# Editing an antibody Fv against a putative transcriptional regulator

The target is a putative transcriptional regulator from Cyanophyceae: MKKMYCRLAVLMAEKDPQLSQRQLAEDTKLGVTTINRLFRNDFSRVDTHTIETLCLYFRCEIGDLFVLRKVE

The starting Fv, numbered sequentially along each chain: VH: EVQLVESGGGLVQPGGSLRLSCAASGFTDDFDYFHWVRQAPGKGLEWVASIIDYTDFAYYADSVKGRFTISADTSKNTAYLQMNSLRAEDTAVYYCARAESTKLLGGFTYWGQGTLVTVSS VL: DIQMTQSPSSLSASVGDRVTITCRASQSVKYRLAWYQQKPGKAPKLLIYSATKLASGVPSRFSGSRSGTDFTLTISSLQPEDFATYYCQQAFRFPDTFGQGTKVEIK

Here is the predicted structure of the unmutated complex.
């Protein structure tokens, strides 16, 4: 079964290995809980504002942030 | 019709301050960077600062870091550049710019006409 | 910081000539490169985005290409209105550095 996978952890590490989830939340004005759930891939919904803001922050397309991955 | 209009340029003494404004109109998307780019007389383009207009997230060129502050007011669709401790080398035409939202990985589609800042005794 | 090195700094060409301007990035910027045209007293105008894509309203005689960290702007048949200075800009990582410019003069 393929499941949506958020590459937030990868994008954070590529931008700045010392970038924390708390700093990201502060920089983007997104909730720390929202960031944490995306980081852990523990989510069932994502609002458009969150997607847009993260794509602007990381200067990426939606397909760089979210991909489909096979899960066992 | 998309339009960017800069204002606030002028003559100022070294060590002085100016605040530039960039008023945006006609944009259908609210989610993008405002950028400031400057050009000294007879010289090339230099990126100065960028902000995501509804956040506090801003980046600065090393040459202006600590002296300039970029901000935005989303209710007025306007970005600002507060320039403090001005130096002669800050003399330039200051442009504001934005990308088209569908071209996030692209360049700046929209530019204002620029506002001249002259820093001279 | 990513440095963008443009060449040549200036050139002279005749109407109808094929003109090539190059830009080299000091490290990979993937396809996040733009080309601008600037005429005296005017704001820059976007020509090419994402290294190879023609901006809206730009004549098809302009094209962009990428080979690794080397980027090329080509004008297939130079026209009198193409007298201008051309800049590349990377938009991969702040600071969004520009090349130093290439002035194209029409003979």
């Amino acid at each position: 079964m393929k499941k949506m996978y958020c590459r937030l952890a990868v994008l954070m590490a590529e931008k700045d290995p010392q970038l924390s989830q708390r700093q990201l939340a502060e920089d983007t004005k997104l909730g720390v809980t929202t960031i944490n759930r995306l980081f852990r891939n523990d989510f069932s919904r994502v609002d458009t504002h969150t997607i847009e803001t993260l794509c602007l922050y990381f200067r990426c397309e939606i397909g760089d942030l979210f991909v489909l991955r096979k899960v066992e | 019709e998309v339009q960017l209009v800069e204002s606030g340029g002028g003559l100022v003494q070294p060590g002085g301050s100016l605040r530039l404004s960039c008023a945006a109109s006609g944009f259908t998307d609210d989610f993008d960077y405002f950028h400031w780019v400057r050009q000294a007389p007879g010289k090339g383009l230099e990126w100065v600062a960028s902000i995501i207009d509804y956040t506090d997230f801003a980046y600065y060129a090393d040459s202006v870091k600590g002296r300039f502050t970029i901000s935005a007011d989303t209710s007025k669709n306007t970005a600002y550049l507060q320039m403090n401790s001005l130096r002669a080398e800050d003399t330039a035409v200051y442009y504001c710019a934005r990308a088209e939202s569908t071209k996030l990985l692209g360049g700046f589609t929209y530019w204002g006409q620029g506002t001249l800042v002259t820093v001279s005794s | 910081d990513i440095q963008m090195t443009q060449s040549p700094s200036s050139l002279s060409a005749s109407v109808g000539d094929r003109v090539t301007i190059t830009c080299r990035a000091s490290q990979s910027v993937k396809y996040r490169l733009a080309w601008y045209q600037q005429k005296p007293g005017k704001a820059p105008k976007l020509l090419i985005y994402s290294a190879t894509k023609l901006a809206s309203g730009v004549p098809s005689r302009f094209s962009g290409s990428r080979s690794g960290t080397d980027f090329t702007l080509t004008i297939s048949s130079l026209q009198p209105e193409d007298f201008a200075t051309y800049y590349c800009q990377q938009a991969f990582r702040f600071p969004d550095t520009f090349g130093q410019g290439t002035k194209v003069e029409i003979k």

Every structure and outcome described here is a prediction, and none rests on a measurement.

## 1. Heavy-chain T55L and S101H

With T55L in CDR-H2 and S101H in CDR-H3, the modelled interaction gets stronger. Threonine touches only target T28, whereas the longer leucine also reaches K29 and T53. Heavy-chain Y59 gains a hydrogen bond to the target Y57 backbone, although heavy-chain D56 loses its salt bridge to K29. Position 101 makes no lasting contact, so leucine is the likelier cause, but it is not tested alone. Both edits enter the parent sequence, on which the next mutant is built.

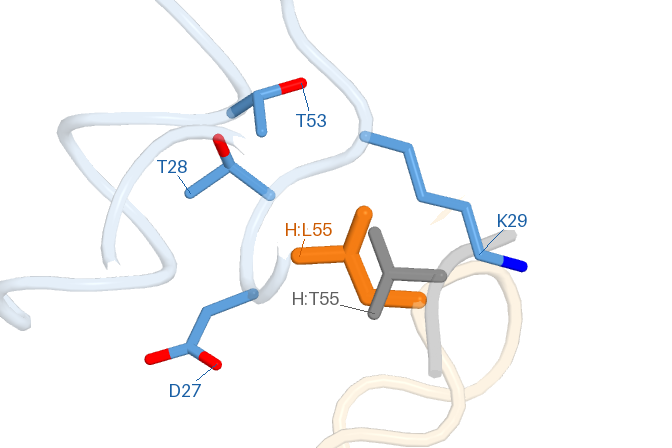
Heavy-chain T55L, with the old side chain gray, the new one orange, and target D27, T28, K29 and T53 blue. Throughout, dashed lines are the polar contacts of just the one model drawn; a bond that most other predictions lack is treated as absent in the text.

## 2. Heavy-chain F31R

F31R in CDR-H1 leaves the modelled interaction about the same. Arginine turns a packing contact with target E52 into a salt bridge, while heavy-chain Y59 loses its hydrogen bond to the target backbone. Gain and loss may cancel, and the edit is not kept.

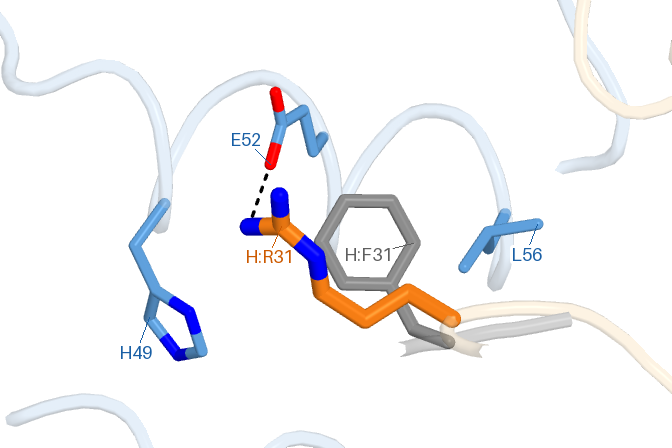
Heavy-chain F31R beside target H49, E52 and L56.

## 3. Heavy-chain L55F

L55F weakens the modelled interaction. The ring lies against target L56 and Y57, giving up leucine's contacts with T28, K29 and T53. Neighbouring heavy-chain Y54 switches its hydrogen bond from target T53 to H49. A rigid aromatic seems to fit poorly where the branched leucine sits, and leucine stays.

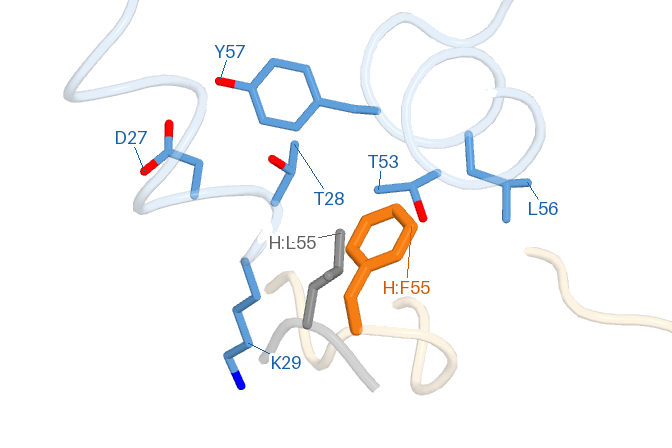
Heavy-chain L55F among target T28, K29, T53, L56 and Y57.

## 4. Heavy-chain Y33V and Y54V, light-chain D96F

Together, these edits make the modelled interaction far weaker. In the parent sequence, both tyrosines rest on target L56, with Y33 hydrogen bonding to its backbone and Y54 to target T53. D96, in CDR-L3, forms a salt bridge with target R59. None of the replacements can supply those polar bonds, but the mutant cannot be placed reliably and no single edit can be blamed. All are dropped.

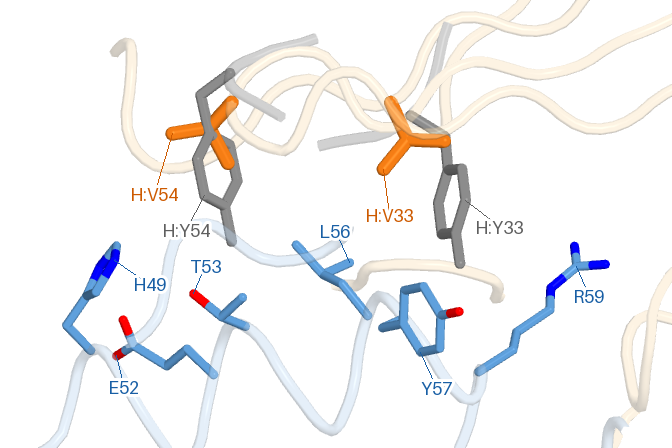
Heavy-chain Y54V and Y33V laid onto the parent pose, near target H49, T53, L56 and R59.

## 5. Heavy-chain F108V

The modelled interaction gets stronger with F108V in CDR-H3. Phenylalanine only grazes target R59, and valine has no persistent contact with the target, so the contacts do not explain the gain. The edit joins the parent sequence.

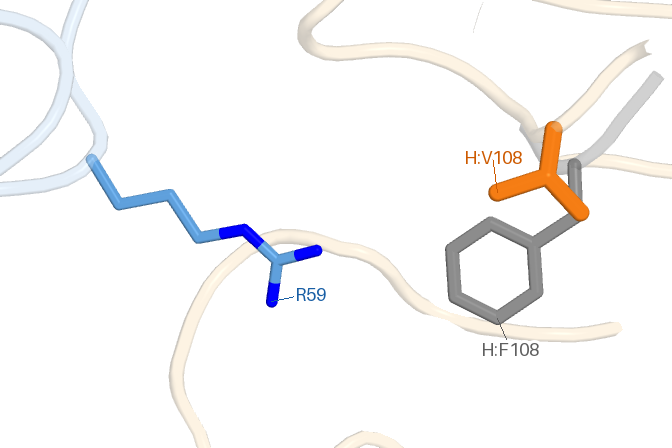
Heavy-chain F108V with target R59.

## 6. Heavy-chain I52L

I52L in CDR-H2 gives a far weaker modelled interaction. Either isomer touches target L56, but elsewhere heavy-chain Y59 loses its bond to the target Y57 backbone and light-chain K30 its salt bridge to target D64. Heavy-chain Y33 gains contact with target R59. Moving the side-chain branch may shift how this particular Fv sits. The parent sequence is unchanged.

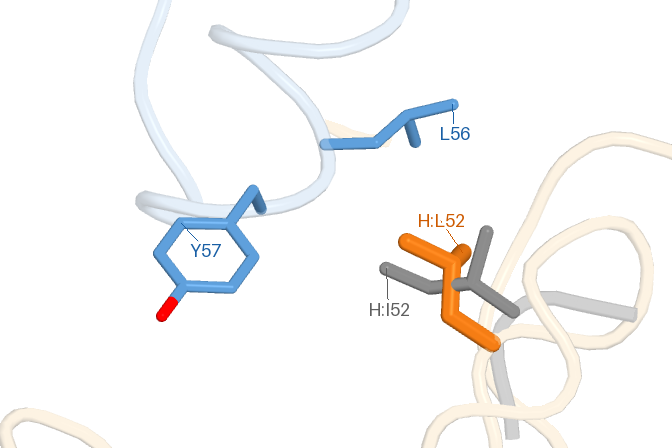
Heavy-chain I52L beside target L56 and Y57.

## 7. Heavy-chain F31K, light-chain K30N

Pairing F31K with K30N weakens the modelled interaction. Heavy-chain K31 forms a salt bridge with target E52, while light-chain position 30, in CDR-L1, trades its bridge to target D64 for a hydrogen bond to E14. Heavy-chain Y33, L55 and Y59 lose contacts with target L56, K29 and Y57, respectively. These losses may outweigh the new bonds, and the pair is discarded.

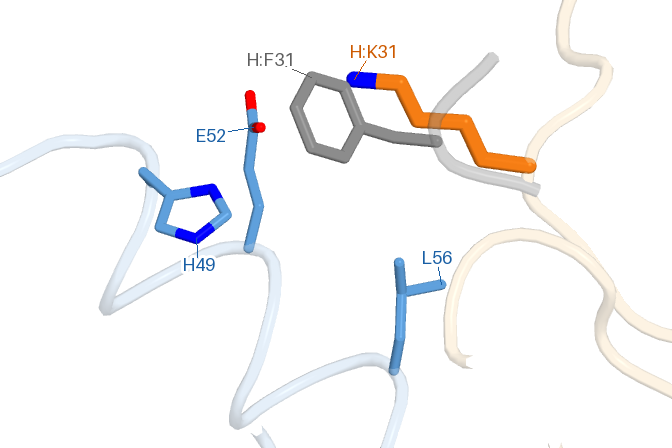
Heavy-chain F31K near target H49, E52 and L56.

## 8. Heavy-chain I52F and L105F, light-chain F94G

This mutant's modelled interaction is far weaker. Bulkier rings replace the aliphatic side chains that meet target L56 (position 52) and the target's R59–E61 loop (position 105, in CDR-H3). Glycine removes the CDR-L3 ring that lies against R59. Crowding and lost packing are plausible causes, but no dependable structure emerges to confirm either. None of the edits is kept.

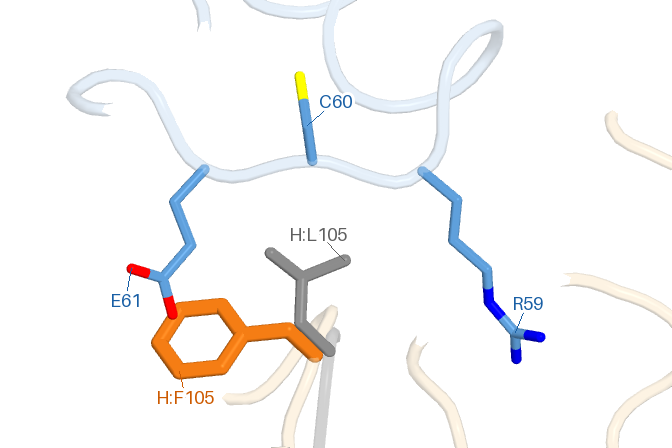
Heavy-chain L105F laid onto the parent pose, with target R59, C60 and E61.

## 9. Heavy-chain F31K and F57V, light-chain R32D

These edits strengthen the modelled interaction. In CDR-L1, R32 contacts target C60, the R59 backbone and, through a salt bridge, D64. The oppositely charged aspartate pairs with target K15 instead. Heavy-chain position 31 leaves target E52 and just brushes L56, while V57 in CDR-H2 keeps target D27 but lets go of Y57.

Heavy-chain Y33 moves its hydrogen bond from the backbone of target L56 to that of Y57, and its packing from L56 to R59. The Fv appears to settle differently, perhaps helped by the new charge pair, though the edits' effects cannot be separated. All three enter the parent sequence.

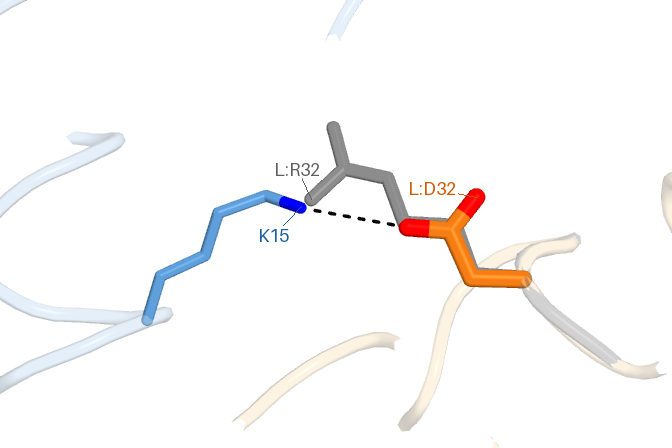
Light-chain R32D and target K15, with the old binder laid onto the new pose.

## 10. Heavy-chain Y54F, L55Y and L105E

The modelled interaction becomes far weaker with this combination. Y54F removes a hydroxyl from a ring beside target L56. L55Y puts an aromatic where leucine meets target T28, T53 and Y57, recalling mutant 3. L105E brings a negative charge to a position touching target C60 and E61, where the latter could repel it. The mutant's placement is uncertain, so these remain possible causes only. The parent sequence stands.

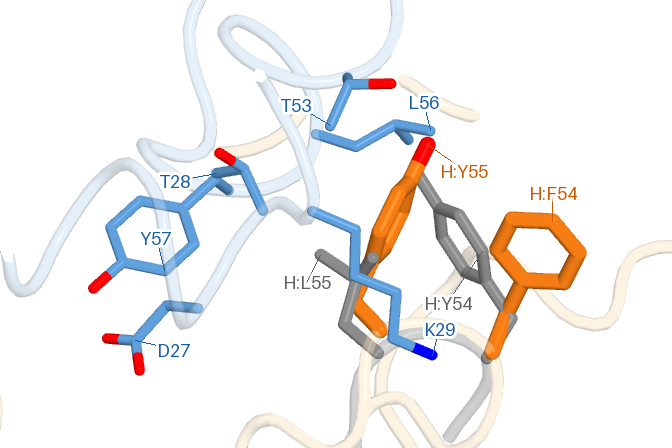
Heavy-chain L55Y and Y54F laid onto the parent pose, near target T28, T53, L56 and Y57.

## 11. Light-chain F92Y and R93E

F92Y and R93E in CDR-L3 make the modelled interaction weaker. F92 lies against target E14 and K15 and bonds to K15 through its backbone, while R93 lies along K15 and P17. Their replacements make only glancing contacts, and heavy-chain Y33 returns to target L56. Glutamate forms no salt bridge with K15, which suggests that fit matters more here than a nearby opposite charge. Both edits are dropped.

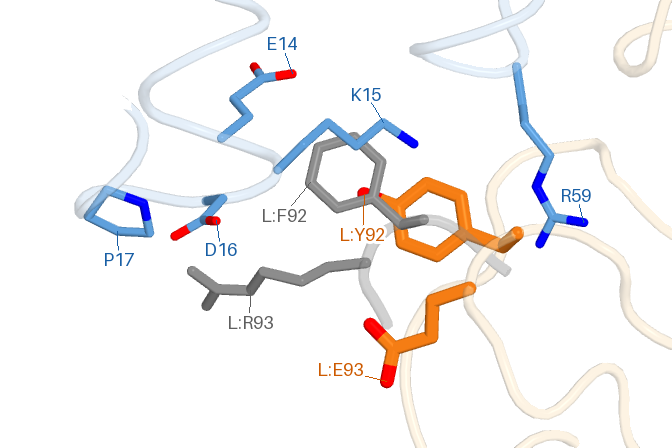
Light-chain F92Y and R93E with target E14, K15, P17 and R59.

## 12. Heavy-chain I52L, Y54I and A58T

With these CDR-H2 edits, the modelled interaction gets stronger. L52 keeps the contact with target L56. I54 only skims target K29 and L56, where tyrosine rests on L56, and position 58 has no regular partner before or after. The contacts offer no clear reason for the gain.

I52L alone is strongly unfavourable in mutant 6, so its effect seems to depend on context, perhaps the smaller neighbour at 54 or the rearrangement in mutant 9. All three edits are carried forward.

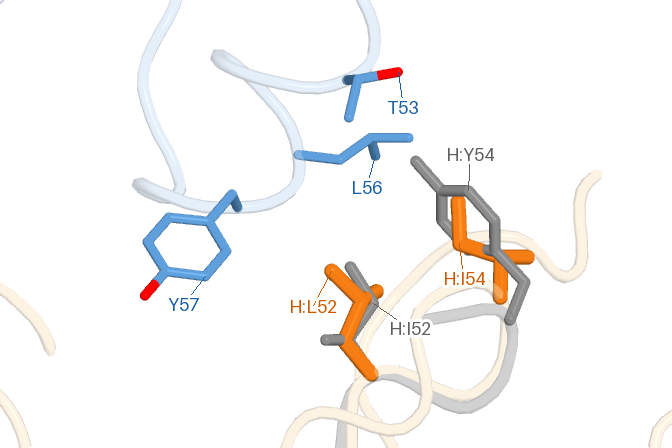
Heavy-chain Y54I and I52L beside target T53, L56 and Y57.

## 13. Light-chain A91Y

A91Y in CDR-L3 makes little difference to the modelled interaction. This position bonds to target R59 through its backbone, which tyrosine preserves. Heavy-chain L104 gains contact with target E61, while light-chain R93 loses its hydrogen bond to the target E14 backbone. Alanine is retained.

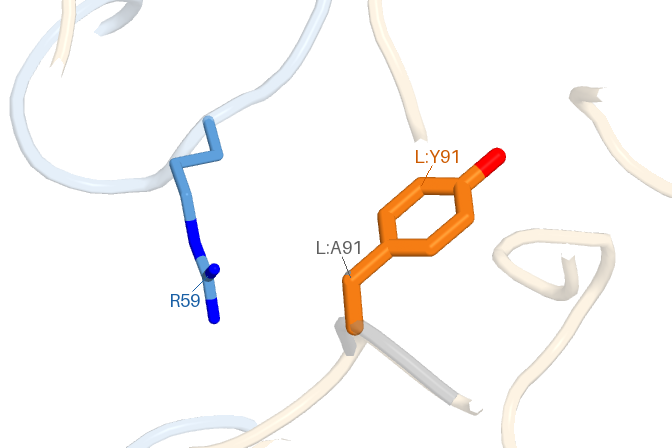
Light-chain A91Y beside target R59.

## 14. Heavy-chain F34M and D56S

The modelled interaction holds steady after F34M in CDR-H1 and D56S in CDR-H2. Neither original side chain engages the target consistently at this stage, and the only new contact is serine's light touch on target K29. With so little altered at the interface, a neutral result is understandable. The edits are not adopted.

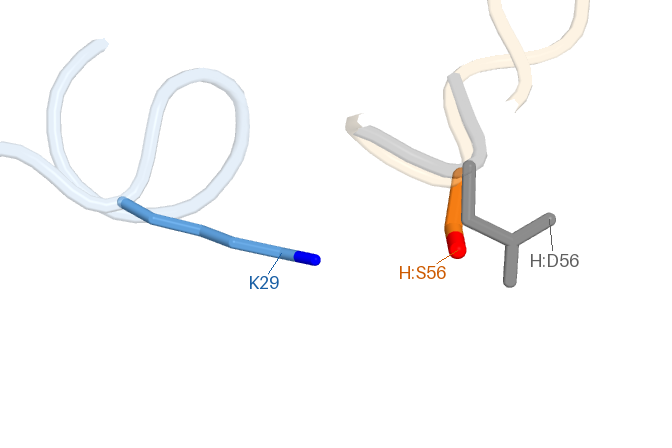
Heavy-chain D56S near target K29.

## 15. Heavy-chain T102A and T109N, light-chain A91Y

This combination leaves the modelled interaction essentially unchanged. In CDR-H3, position 102 gives up a marginal contact with target L56, and 109 has no stable partner in either form. Light-chain Y91 again keeps the backbone bond to target R59, while light-chain R93 loses its bond to target E14. The parent sequence stays.

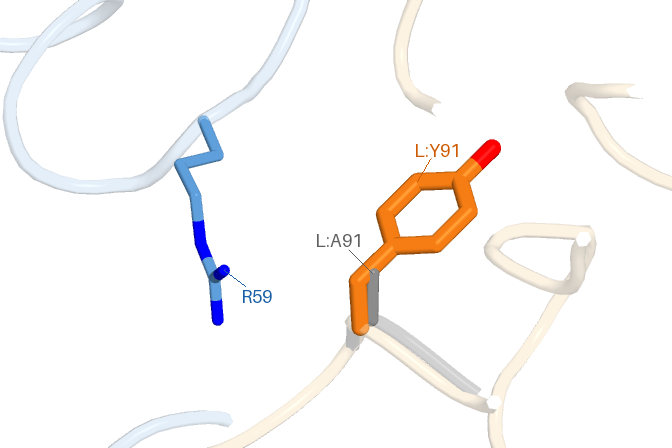
Light-chain A91Y with target R59.

## 16. Light-chain T52S and A91Y

T52S with A91Y yields much the same modelled interaction. Position 52, in CDR-L2, makes no sustained target contact either way. The bond from position 91 to target R59 persists, but light-chain F92 loses its backbone bond to target K15. Every mutant carrying Y91 thus loses a nearby hydrogen bond without an evident net cost. Neither edit is kept.

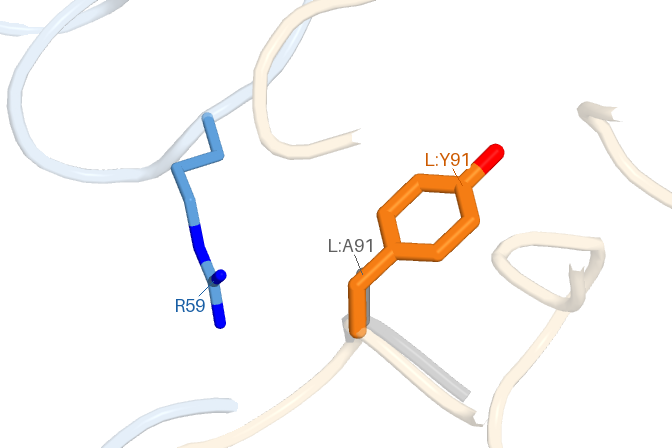
Light-chain A91Y next to target R59.

## The resulting design and what the target favours

Mutant 12 is the best design, with a modelled interaction far stronger than that of the starting Fv. It carries heavy-chain F31K, I52L, Y54I, T55L, F57V, A58T, S101H and F108V, plus light-chain R32D.

Its sequence: VH: EVQLVESGGGLVQPGGSLRLSCAASGFTDDKDYFHWVRQAPGKGLEWVASILDILDVTYYADSVKGRFTISADTSKNTAYLQMNSLRAEDTAVYYCARAEHTKLLGGVTYWGQGTLVTVSS VL: DIQMTQSPSSLSASVGDRVTITCRASQSVKYDLAWYQQKPGKAPKLLIYSATKLASGVPSRFSGSRSGTDFTLTISSLQPEDFATYYCQQAFRFPDTFGQGTKVEIK

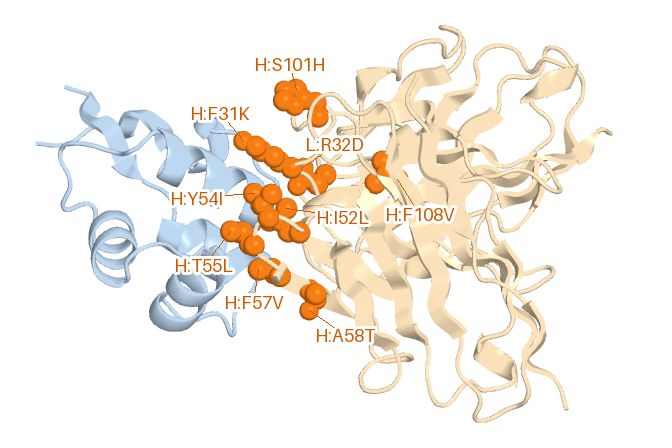
The final complex, with the target pale blue, the binder pale orange, and side chains that differ from the start as orange spheres.

On the heavy chain, the predictions favour medium-sized aliphatic side chains: L52 against target L56, L55 against T28 and T53, V57 against D27 and Y57, and L105 against C60 and E61. The most direct evidence is at 55, where leucine outperforms phenylalanine.

Around target R59, they favour aromatic packing and a complementary charge. Heavy-chain Y33 and light-chain F94 lie against the arginine, light-chain D96 forms a salt bridge with it, and the backbone of light-chain position 91 adds a hydrogen bond, whether the residue is alanine or tyrosine. Y33 also bonds to the target Y57 backbone.

At target E14, K15 and P17, the light chain carries the interface. Acidic D32 pairs with K15, basic K30 pairs with E14 despite lying near target R7, and F92 and R93 supply packing and hydrogen bonds.

The predictions argue against aromatics at heavy-chain 55, a ring or an acid at heavy-chain 105, stripping away the partners of target R59, and replacing light-chain F92 and R93 together. Most of these warnings come from combined edits and cannot be assigned to one residue. Even a change as conservative as heavy-chain I52L needs to be judged in the sequence that will carry it.